The target was a nucleotidyltransferase from Bacteroidota.

Target sequence: MDQKSALEIGRKFLILLLQHEYPVKQMYLYGSYARGNHHKDSDIDLAIILNELPDPFQTQVNLLKLTWKFDTRVEPHPFDEKDFASTNPVIKEILRTGIEISA

Starting nanobody, numbered sequentially along the chain: QVQLVETGGGLVQAGGSLRLSCAASGNIFRPIEMGWYRQAPGKQRELVAAITYDGDAYYADSVQGRFTISRDNAKNAVYLQMNSLTPEDTAVYFCNALFLLSISYYYTEDYWGQGTQVTVSS

This is the structural model for those sequences.
Amino acid sequence: MDQKSALEIGRKFLILLLQHEYPVKQMYLYGSYARGNHHKDSDIDLAIILNELPDPFQTQVNLLKLTWKFDTRVEPHPFDEKDFASTNPVIKEILRTGIEISA
Amino acid sequence: QVQLVETGGGLVQAGGSLRLSCAASGNIFRPIEMGWYRQAPGKQRELVAAITYDGDAYYADSVQGRFTISRDNAKNAVYLQMNSLTPEDTAVYFCNALFLLSISYYYTEDYWGQGTQVTVSS
């Protein structure tokens, strides 16, 4: 699978999240598919910036449940918009190498 | 350091039952999901069942109604009751646990057991 295919899977996942009424502000593809050094078994890392994230544990659980019936290669990573700052090393990587996904 | 230890595999006749157990050990942590995958010879590893920390469970279509997953949050343990076994259930079964490593960073990491062989004879 190539980067274009990973981006299309991410776009479909964004549509799914919007259908389930998640308050998505932004989504990025990041990790190996964004850098272009992926392999056959690489995860599709998706950063999901939400307007609010009052329960990070439960949100991670709910996102995982969605991937079981969608594409198990997707690895969702939710962030609260107010905590999405460049001082976080993961967020630095997303901002430097990530590819924004729009519906 | 998280270690997952599987027990309960073995040889069983078709129509029989087995119960797999897996416990996570290590520092204090809270797995958001635990589950069982299996891999038969020459096949890709597949999800069999998963259970979230809040108790919701997912099953592959091939095992729905025959297998039951449960967890003991006090022990960080997960169990798979396998009933009405058929030779198609023969595989190595792997325990999996997904951890949220840091709430401020929302990092997750998967941990895997060594696997336990389940063999179903006809």

All structures and binding outcomes came from computed predictions of the interface, not from measurement.

In round 1, binding was assessed for the p.Tyr53Asp variant, which was predicted to bind far less strongly than the running best, the starting design. Binder Tyr53, in CDR2, had rested against target Phe57, whereas the variant could not be placed reliably. A short carboxylate was probably a poor substitute for a ring beside this hydrophobic side chain.

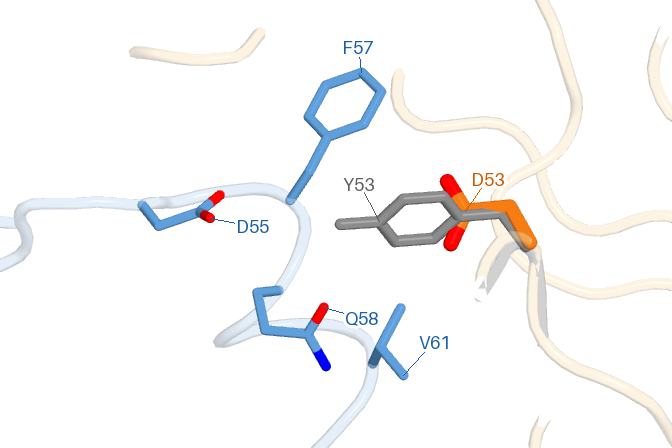
Close-up of p.Tyr53Asp near target Phe57, Gln58 and Val61, with the old side chain gray, the new one orange and target residues blue. Throughout, dashed lines are the polar contacts of just the one model drawn; a bond that most other predictions lack is treated as absent in the text.

For p.Tyr105His in round 2, the predicted outcome against the running best was a large loss. Binder Tyr105, in CDR3, had lain against target Asn88 and Pro89. No dependable complex emerged with histidine, whose smaller, more polar ring may have covered this surface less well.

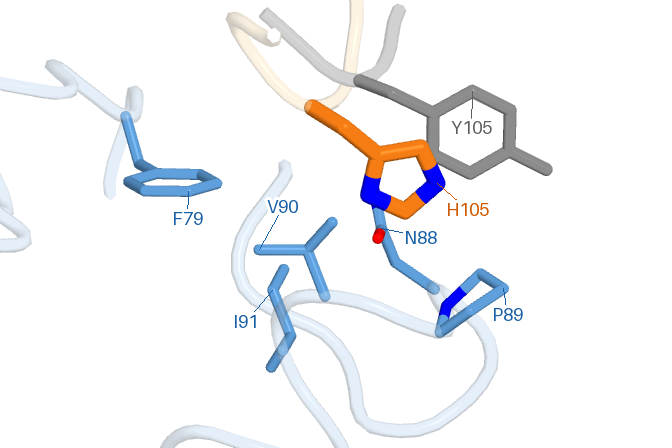
The p.Tyr105His replacement beside target Asn88, Pro89 and Val90.

With p.Tyr53Lys and p.Tyr106Asn in round 3, the interface was predicted to bind worse. The pair removed the binder rings that had touched target Phe57 and, from position 106 in CDR3, target Pro56 and Phe79. The variant's position was uncertain, and the contacts did not explain why it suffered less than p.Tyr53Asp alone.

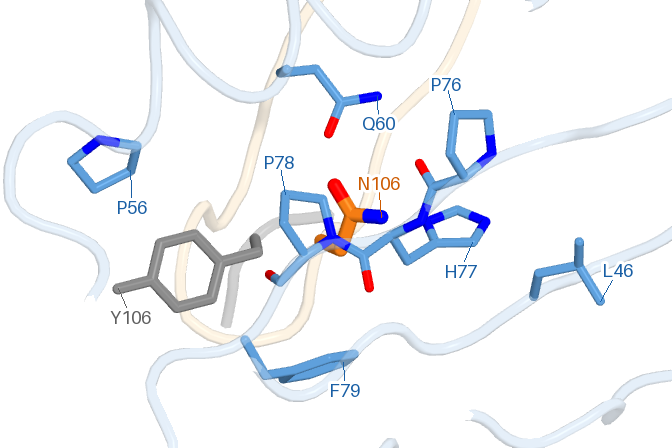
The p.Tyr106Asn replacement with target Pro56, His77 and Phe79.

As a result of p.Leu100Thr and p.Tyr106Asn in round 4, predicted affinity decreased sharply. Binder Leu100, in CDR3, had only grazed target Phe57, while Tyr106 had met target Pro56 and Phe79. Both replacements made the loop more polar, plausibly weakening nonpolar contact, but no reliable complex was obtained and their effects were inseparable.

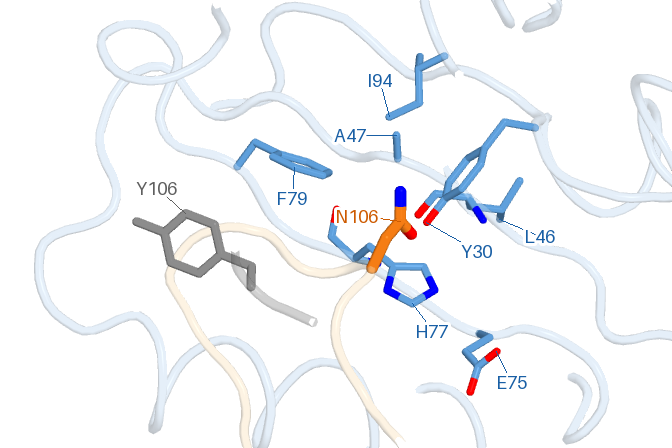
The p.Tyr106Asn replacement with target Tyr30, His77 and Phe79.

Under p.Ile32Val and p.Leu98Tyr in round 5, modelled affinity moved steeply downward. Binder Ile32, in CDR1, had contacted target Phe57 and Gln60, and Leu98, in CDR3, had touched target Leu64 on the same helix. The variant found no well-defined position. Tyrosine may have crowded the helix, although this round could not apportion the loss.

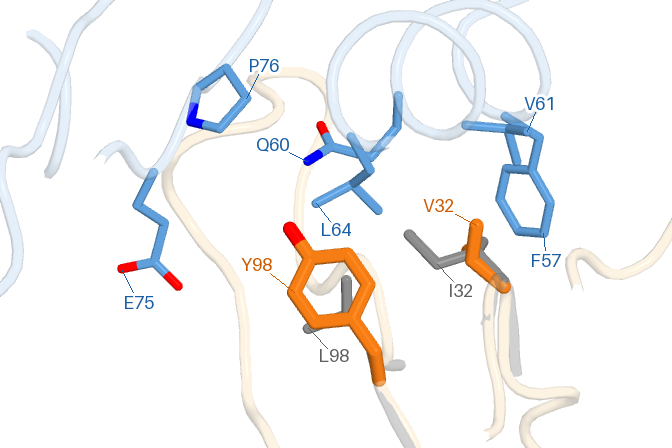
The p.Ile32Val and p.Leu98Tyr replacements near target Phe57, Gln60 and Leu64.

Round 6 assessed p.Thr52Val with p.Thr108Leu, and the variant was predicted to bind far more strongly than the running best. In CDR2, Val52 kept threonine's contacts with target Val61 and Lys65 and added Trp68. In CDR3, Thr108 had merely brushed target Gln60 and His77, whereas leucine settled against both and against Glu75. Binder Ile32 also reached target Val61, while binder Arg30 left target Phe57. Exchanging hydroxyl-bearing side chains for hydrocarbon probably improved burial, though neither replacement was tested alone. Both were carried forward.

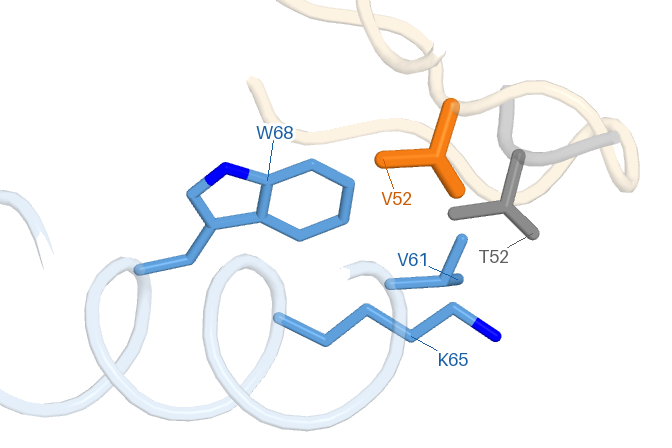
The p.Thr52Val replacement with target Val61, Lys65 and Trp68.

In round 7, the computed outcome for p.Ile32Phe with p.Asp56Phe was a large loss against the new running best. Binder Ile32 had nestled among target Phe57, Gln60, Val61 and Leu64, and Asp56, in CDR2, had formed a salt bridge with target Lys65. The variant could not be positioned with confidence. Crowding at 32, the missing charge at 56, or both could have been responsible.

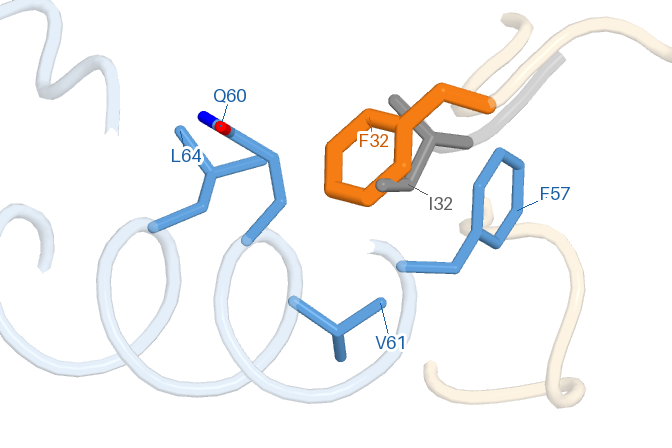
The p.Ile32Phe replacement among target Phe57, Gln60, Val61 and Leu64.

For the p.Tyr105Trp variant in round 8, the interface was predicted to bind about as well as before. Binder Tyr105 had touched target Pro56 in the running best. Tryptophan instead lay along target Thr87, Asn88 and Pro89, with a backbone hydrogen bond to Asn88. The site apparently tolerated a larger ring without rewarding it, and tyrosine stayed.

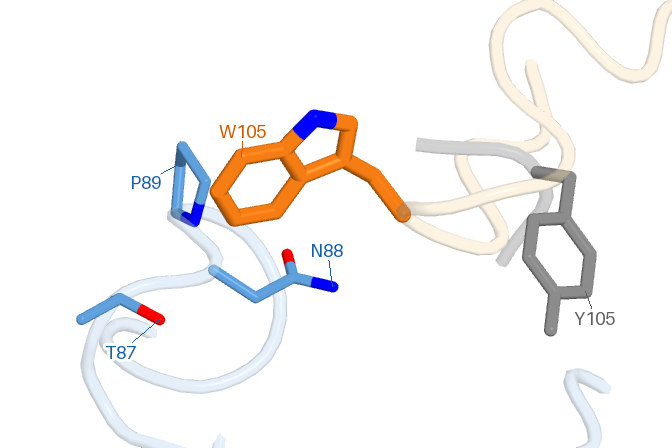
The p.Tyr105Trp replacement beside target Thr87, Asn88 and Pro89.

As a result of p.Asp56Arg in round 9, predicted affinity decreased greatly. The replacement removed the binder carboxylate that had paired with target Lys65 and introduced a positive charge, and no trustworthy complex was modelled. Together with round 7, this suggested that the salt bridge mattered, with repulsion a possible further cost for arginine.

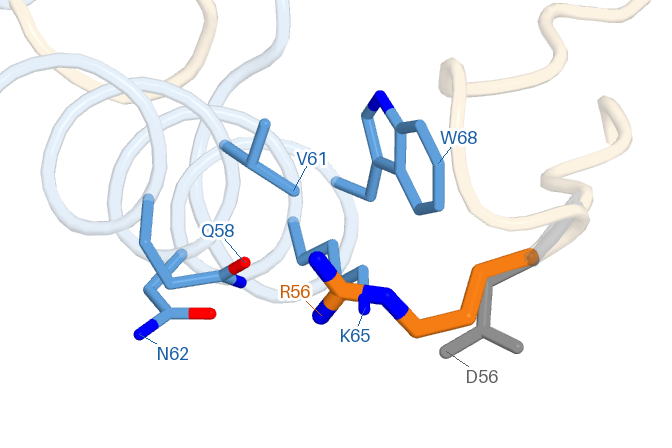
The p.Asp56Arg replacement near target Val61, Lys65 and Trp68.

Under p.Glu33Ile and p.Leu108Thr in round 10, computed affinity fell a long way. Binder Glu33, in CDR1, had hydrogen-bonded to target Trp68, which an isoleucine side chain cannot do. The reversion at 108 also removed the leucine lying against target Gln60, Glu75 and His77. With the variant's placement unresolved, either replacement could have driven the decline.

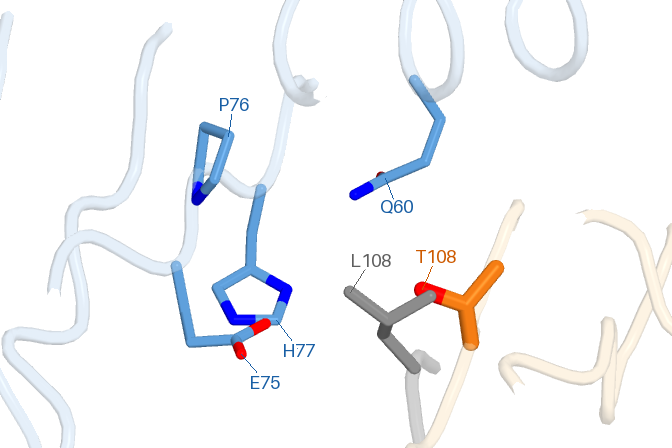
The p.Leu108Thr replacement with target Gln60, Glu75 and His77.

Binding was assessed in round 11 for p.Leu98Lys with p.Tyr105Phe, and the variant was expected to bind more strongly than the running best. Binder Lys98 preserved the contact with target Leu64 and added a salt bridge to target Glu75. Lysine seemed suited to both neighbors, having a hydrocarbon stem and a charged tip. Phe105 moved from target Pro56 to Phe79 and Asn88, while binder Tyr106 and Leu108 lost touch with target Leu53 and His77, respectively. The two replacements shared the credit and were retained.

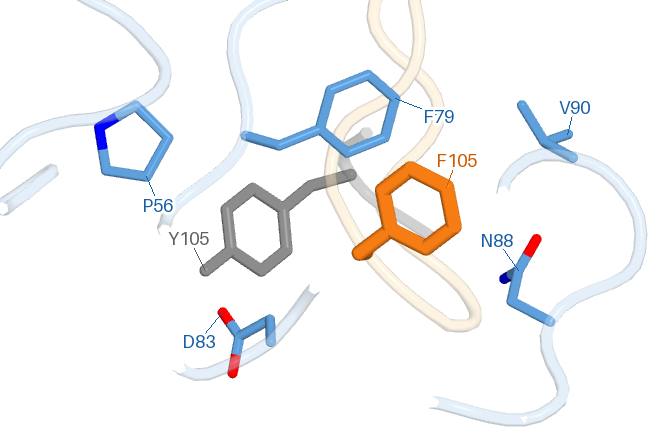
The p.Tyr105Phe replacement near target Pro56, Phe79 and Asn88.

For p.Phe105Leu with p.Tyr106Leu in round 12, the predicted outcome was a loss. Binder Leu105 touched target Val90 in place of Phe79 and Asn88, and Leu106 gave up target Pro56 without finding a stable partner. A new contact between binder Tyr107 and target Tyr30 did not compensate. Hydrophobicity alone seemed insufficient, and at least one position may have needed the breadth of a ring.

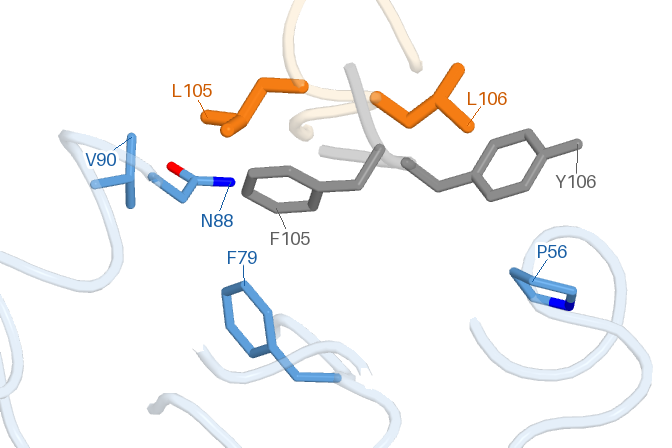
The p.Phe105Leu and p.Tyr106Leu replacements with target Pro56, Phe79, Asn88 and Val90.

With p.Asp54Leu and p.Phe105Gly in round 13, the modelled interface bound much worse. Binder Asp54, in CDR2, had also formed a salt bridge with target Lys65, and Phe105 had covered target Phe79 and Asn88. The pair removed the charge and the ring at once, and glycine may have loosened CDR3. No reliable arrangement was found to distinguish these causes.

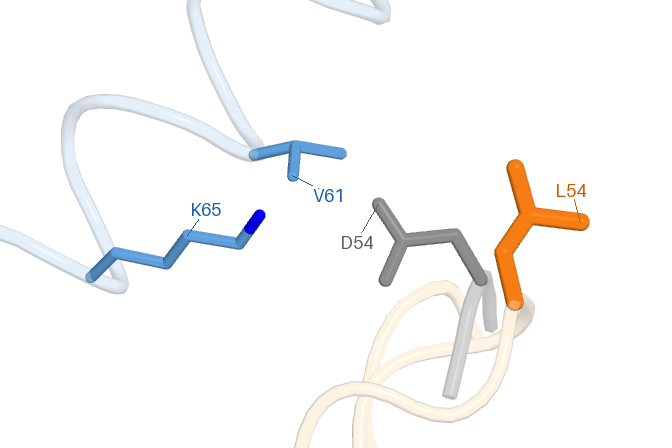
The p.Asp54Leu replacement beside target Val61 and Lys65.

As a result of p.Ile32Val alone in round 14, predicted affinity increased. Valine kept the contacts with target Phe57, Gln60 and Val61 and also met Leu64, which isoleucine had touched in an earlier model. Binder Arg30 returned to target Phe57, and framework Gln44 reached target Lys40. The smaller side chain may have let the binder seat more closely, and it was carried forward. In hindsight, p.Leu98Tyr was the likelier cause of the round 5 loss, although the background differed.

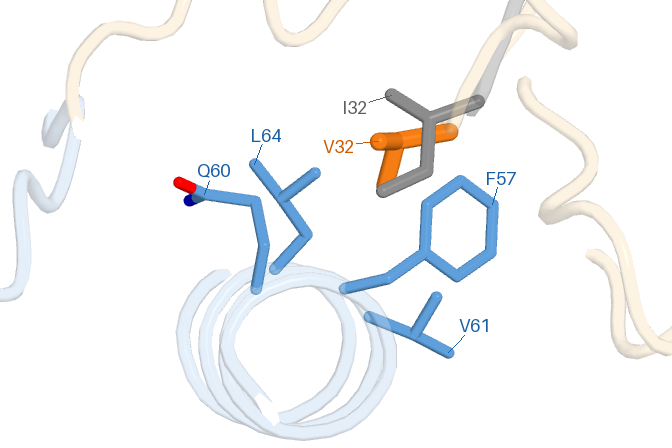
The p.Ile32Val replacement among target Phe57, Gln60, Val61 and Leu64.

Under p.Tyr53Leu and p.Tyr58Leu in round 15, predicted affinity moved far downward. Binder Leu53 made no consistent contact where tyrosine had met target Phe57. Also in CDR2, Leu58 kept target Trp68 but lost Thr72. Binder Arg30 left target Phe57 and Val32 left target Gln60 and Leu64, although binder Tyr106 reached Phe57. One or both tyrosines probably helped hold the binder along the helix.

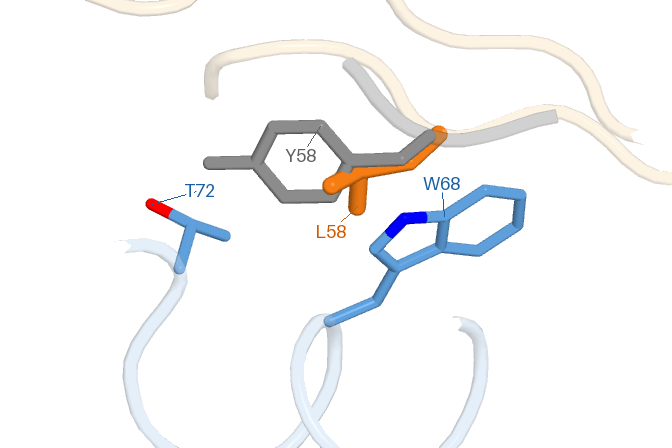
The p.Tyr58Leu replacement with target Trp68 and Thr72.

When p.Tyr107His was assessed in round 16, the variant was predicted to bind about as strongly as the running best. Binder Tyr107, in CDR3, had touched target Val90. Histidine kept that contact and both touched and hydrogen-bonded to target Tyr30 and His77, while binder Phe105 reached target Pro89. The cost of stripping water from polar groups may have offset the new bonds, and tyrosine was kept.

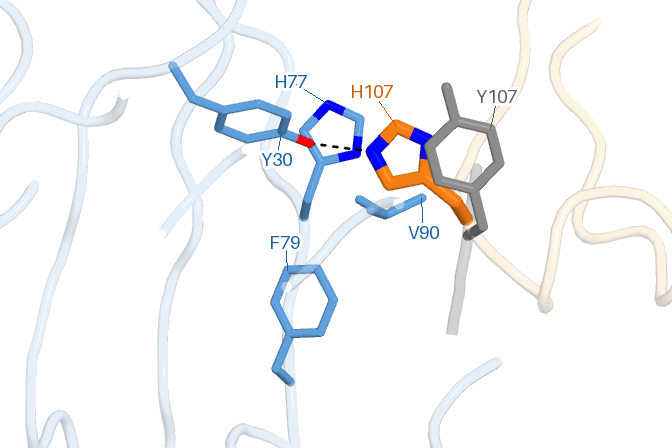
The p.Tyr107His replacement with target Tyr30, His77 and Val90.

For p.Lys98His in round 17, the computed outcome was a large loss. Histidine still touched target Leu64, but the salt bridge to target Glu75 became a hydrogen bond. Binder Glu33 gained packing with target Trp68, whereas binder Gln44, Arg45 and Tyr58 lost their interactions with target Lys40, Asp41 and Thr72, respectively. Since uncharged leucine had been tolerated earlier, a poorly fitting ring may have contributed alongside the lost charge, as suspected for tyrosine.

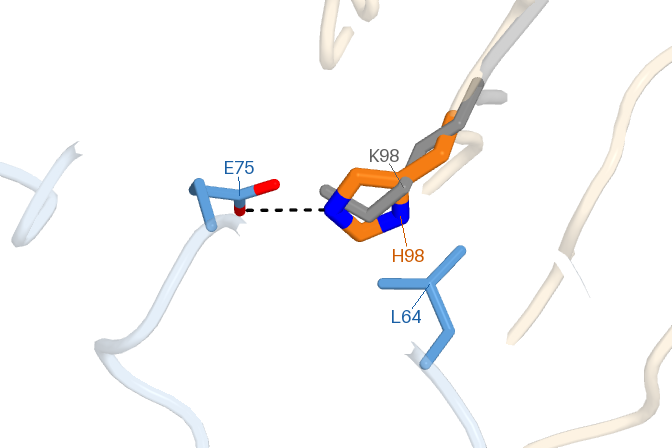
The p.Lys98His replacement beside target Leu64 and Glu75.

The best design overall was that of round 14, carrying p.Ile32Val, p.Thr52Val, p.Leu98Lys, p.Tyr105Phe and p.Thr108Leu. It was predicted to bind far better than the starting design, with a confidently modelled interface.

Final sequence: QVQLVETGGGLVQAGGSLRLSCAASGNIFRPVEMGWYRQAPGKQRELVAAIVYDGDAYYADSVQGRFTISRDNAKNAVYLQMNSLTPEDTAVYFCNAKFLLSISFYYLEDYWGQGTQVTVSS

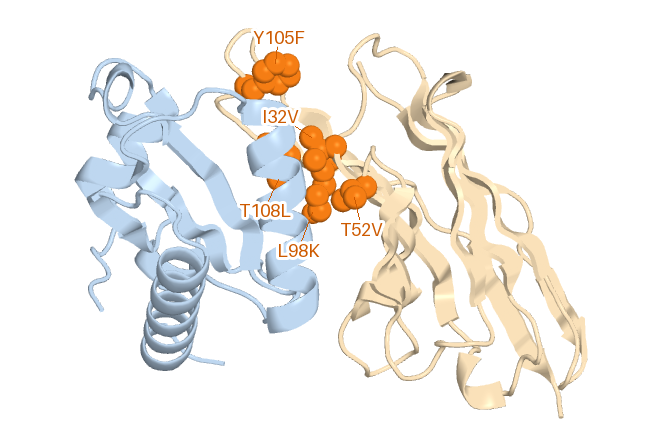
The whole final complex, with the target pale blue, the binder pale orange and side chains that differ from the start as orange spheres.

The predictions favored a binder that covered the target's helical face from Phe57 to Trp68 with closely fitted side chains: compact valines at binder positions 32 and 52, leucines at 100 and 108, and tyrosines at 53 and 58, against target Phe57 and Trp68, respectively. They also favored complementary polar groups, with binder Asp54 and Asp56 at target Lys65, Glu33 hydrogen-bonded to target Trp68, and a flexible Lys98 spanning target Leu64 and Glu75. Only positions 32, 53, 56 and 98 among these were tested singly, so the other preferences were less certain. Framework Gln44, Arg45 and Leu47 extended the interface to target loops, and binder Asp110 remained an untested like charge near target Asp43 and Glu75.

In CDR3, large aromatic rings were favored at 105 and more tentatively at 106, though neither was among the final model's main contacts, while 107 accepted tyrosine or histidine. The predictions argued against giving up the acids facing target Lys65, placing rings at 98 or possibly 32, and trading the CDR2 tyrosines for non-aromatic residues. Additional contacts or hydrogen bonds alone did not ensure stronger predicted binding.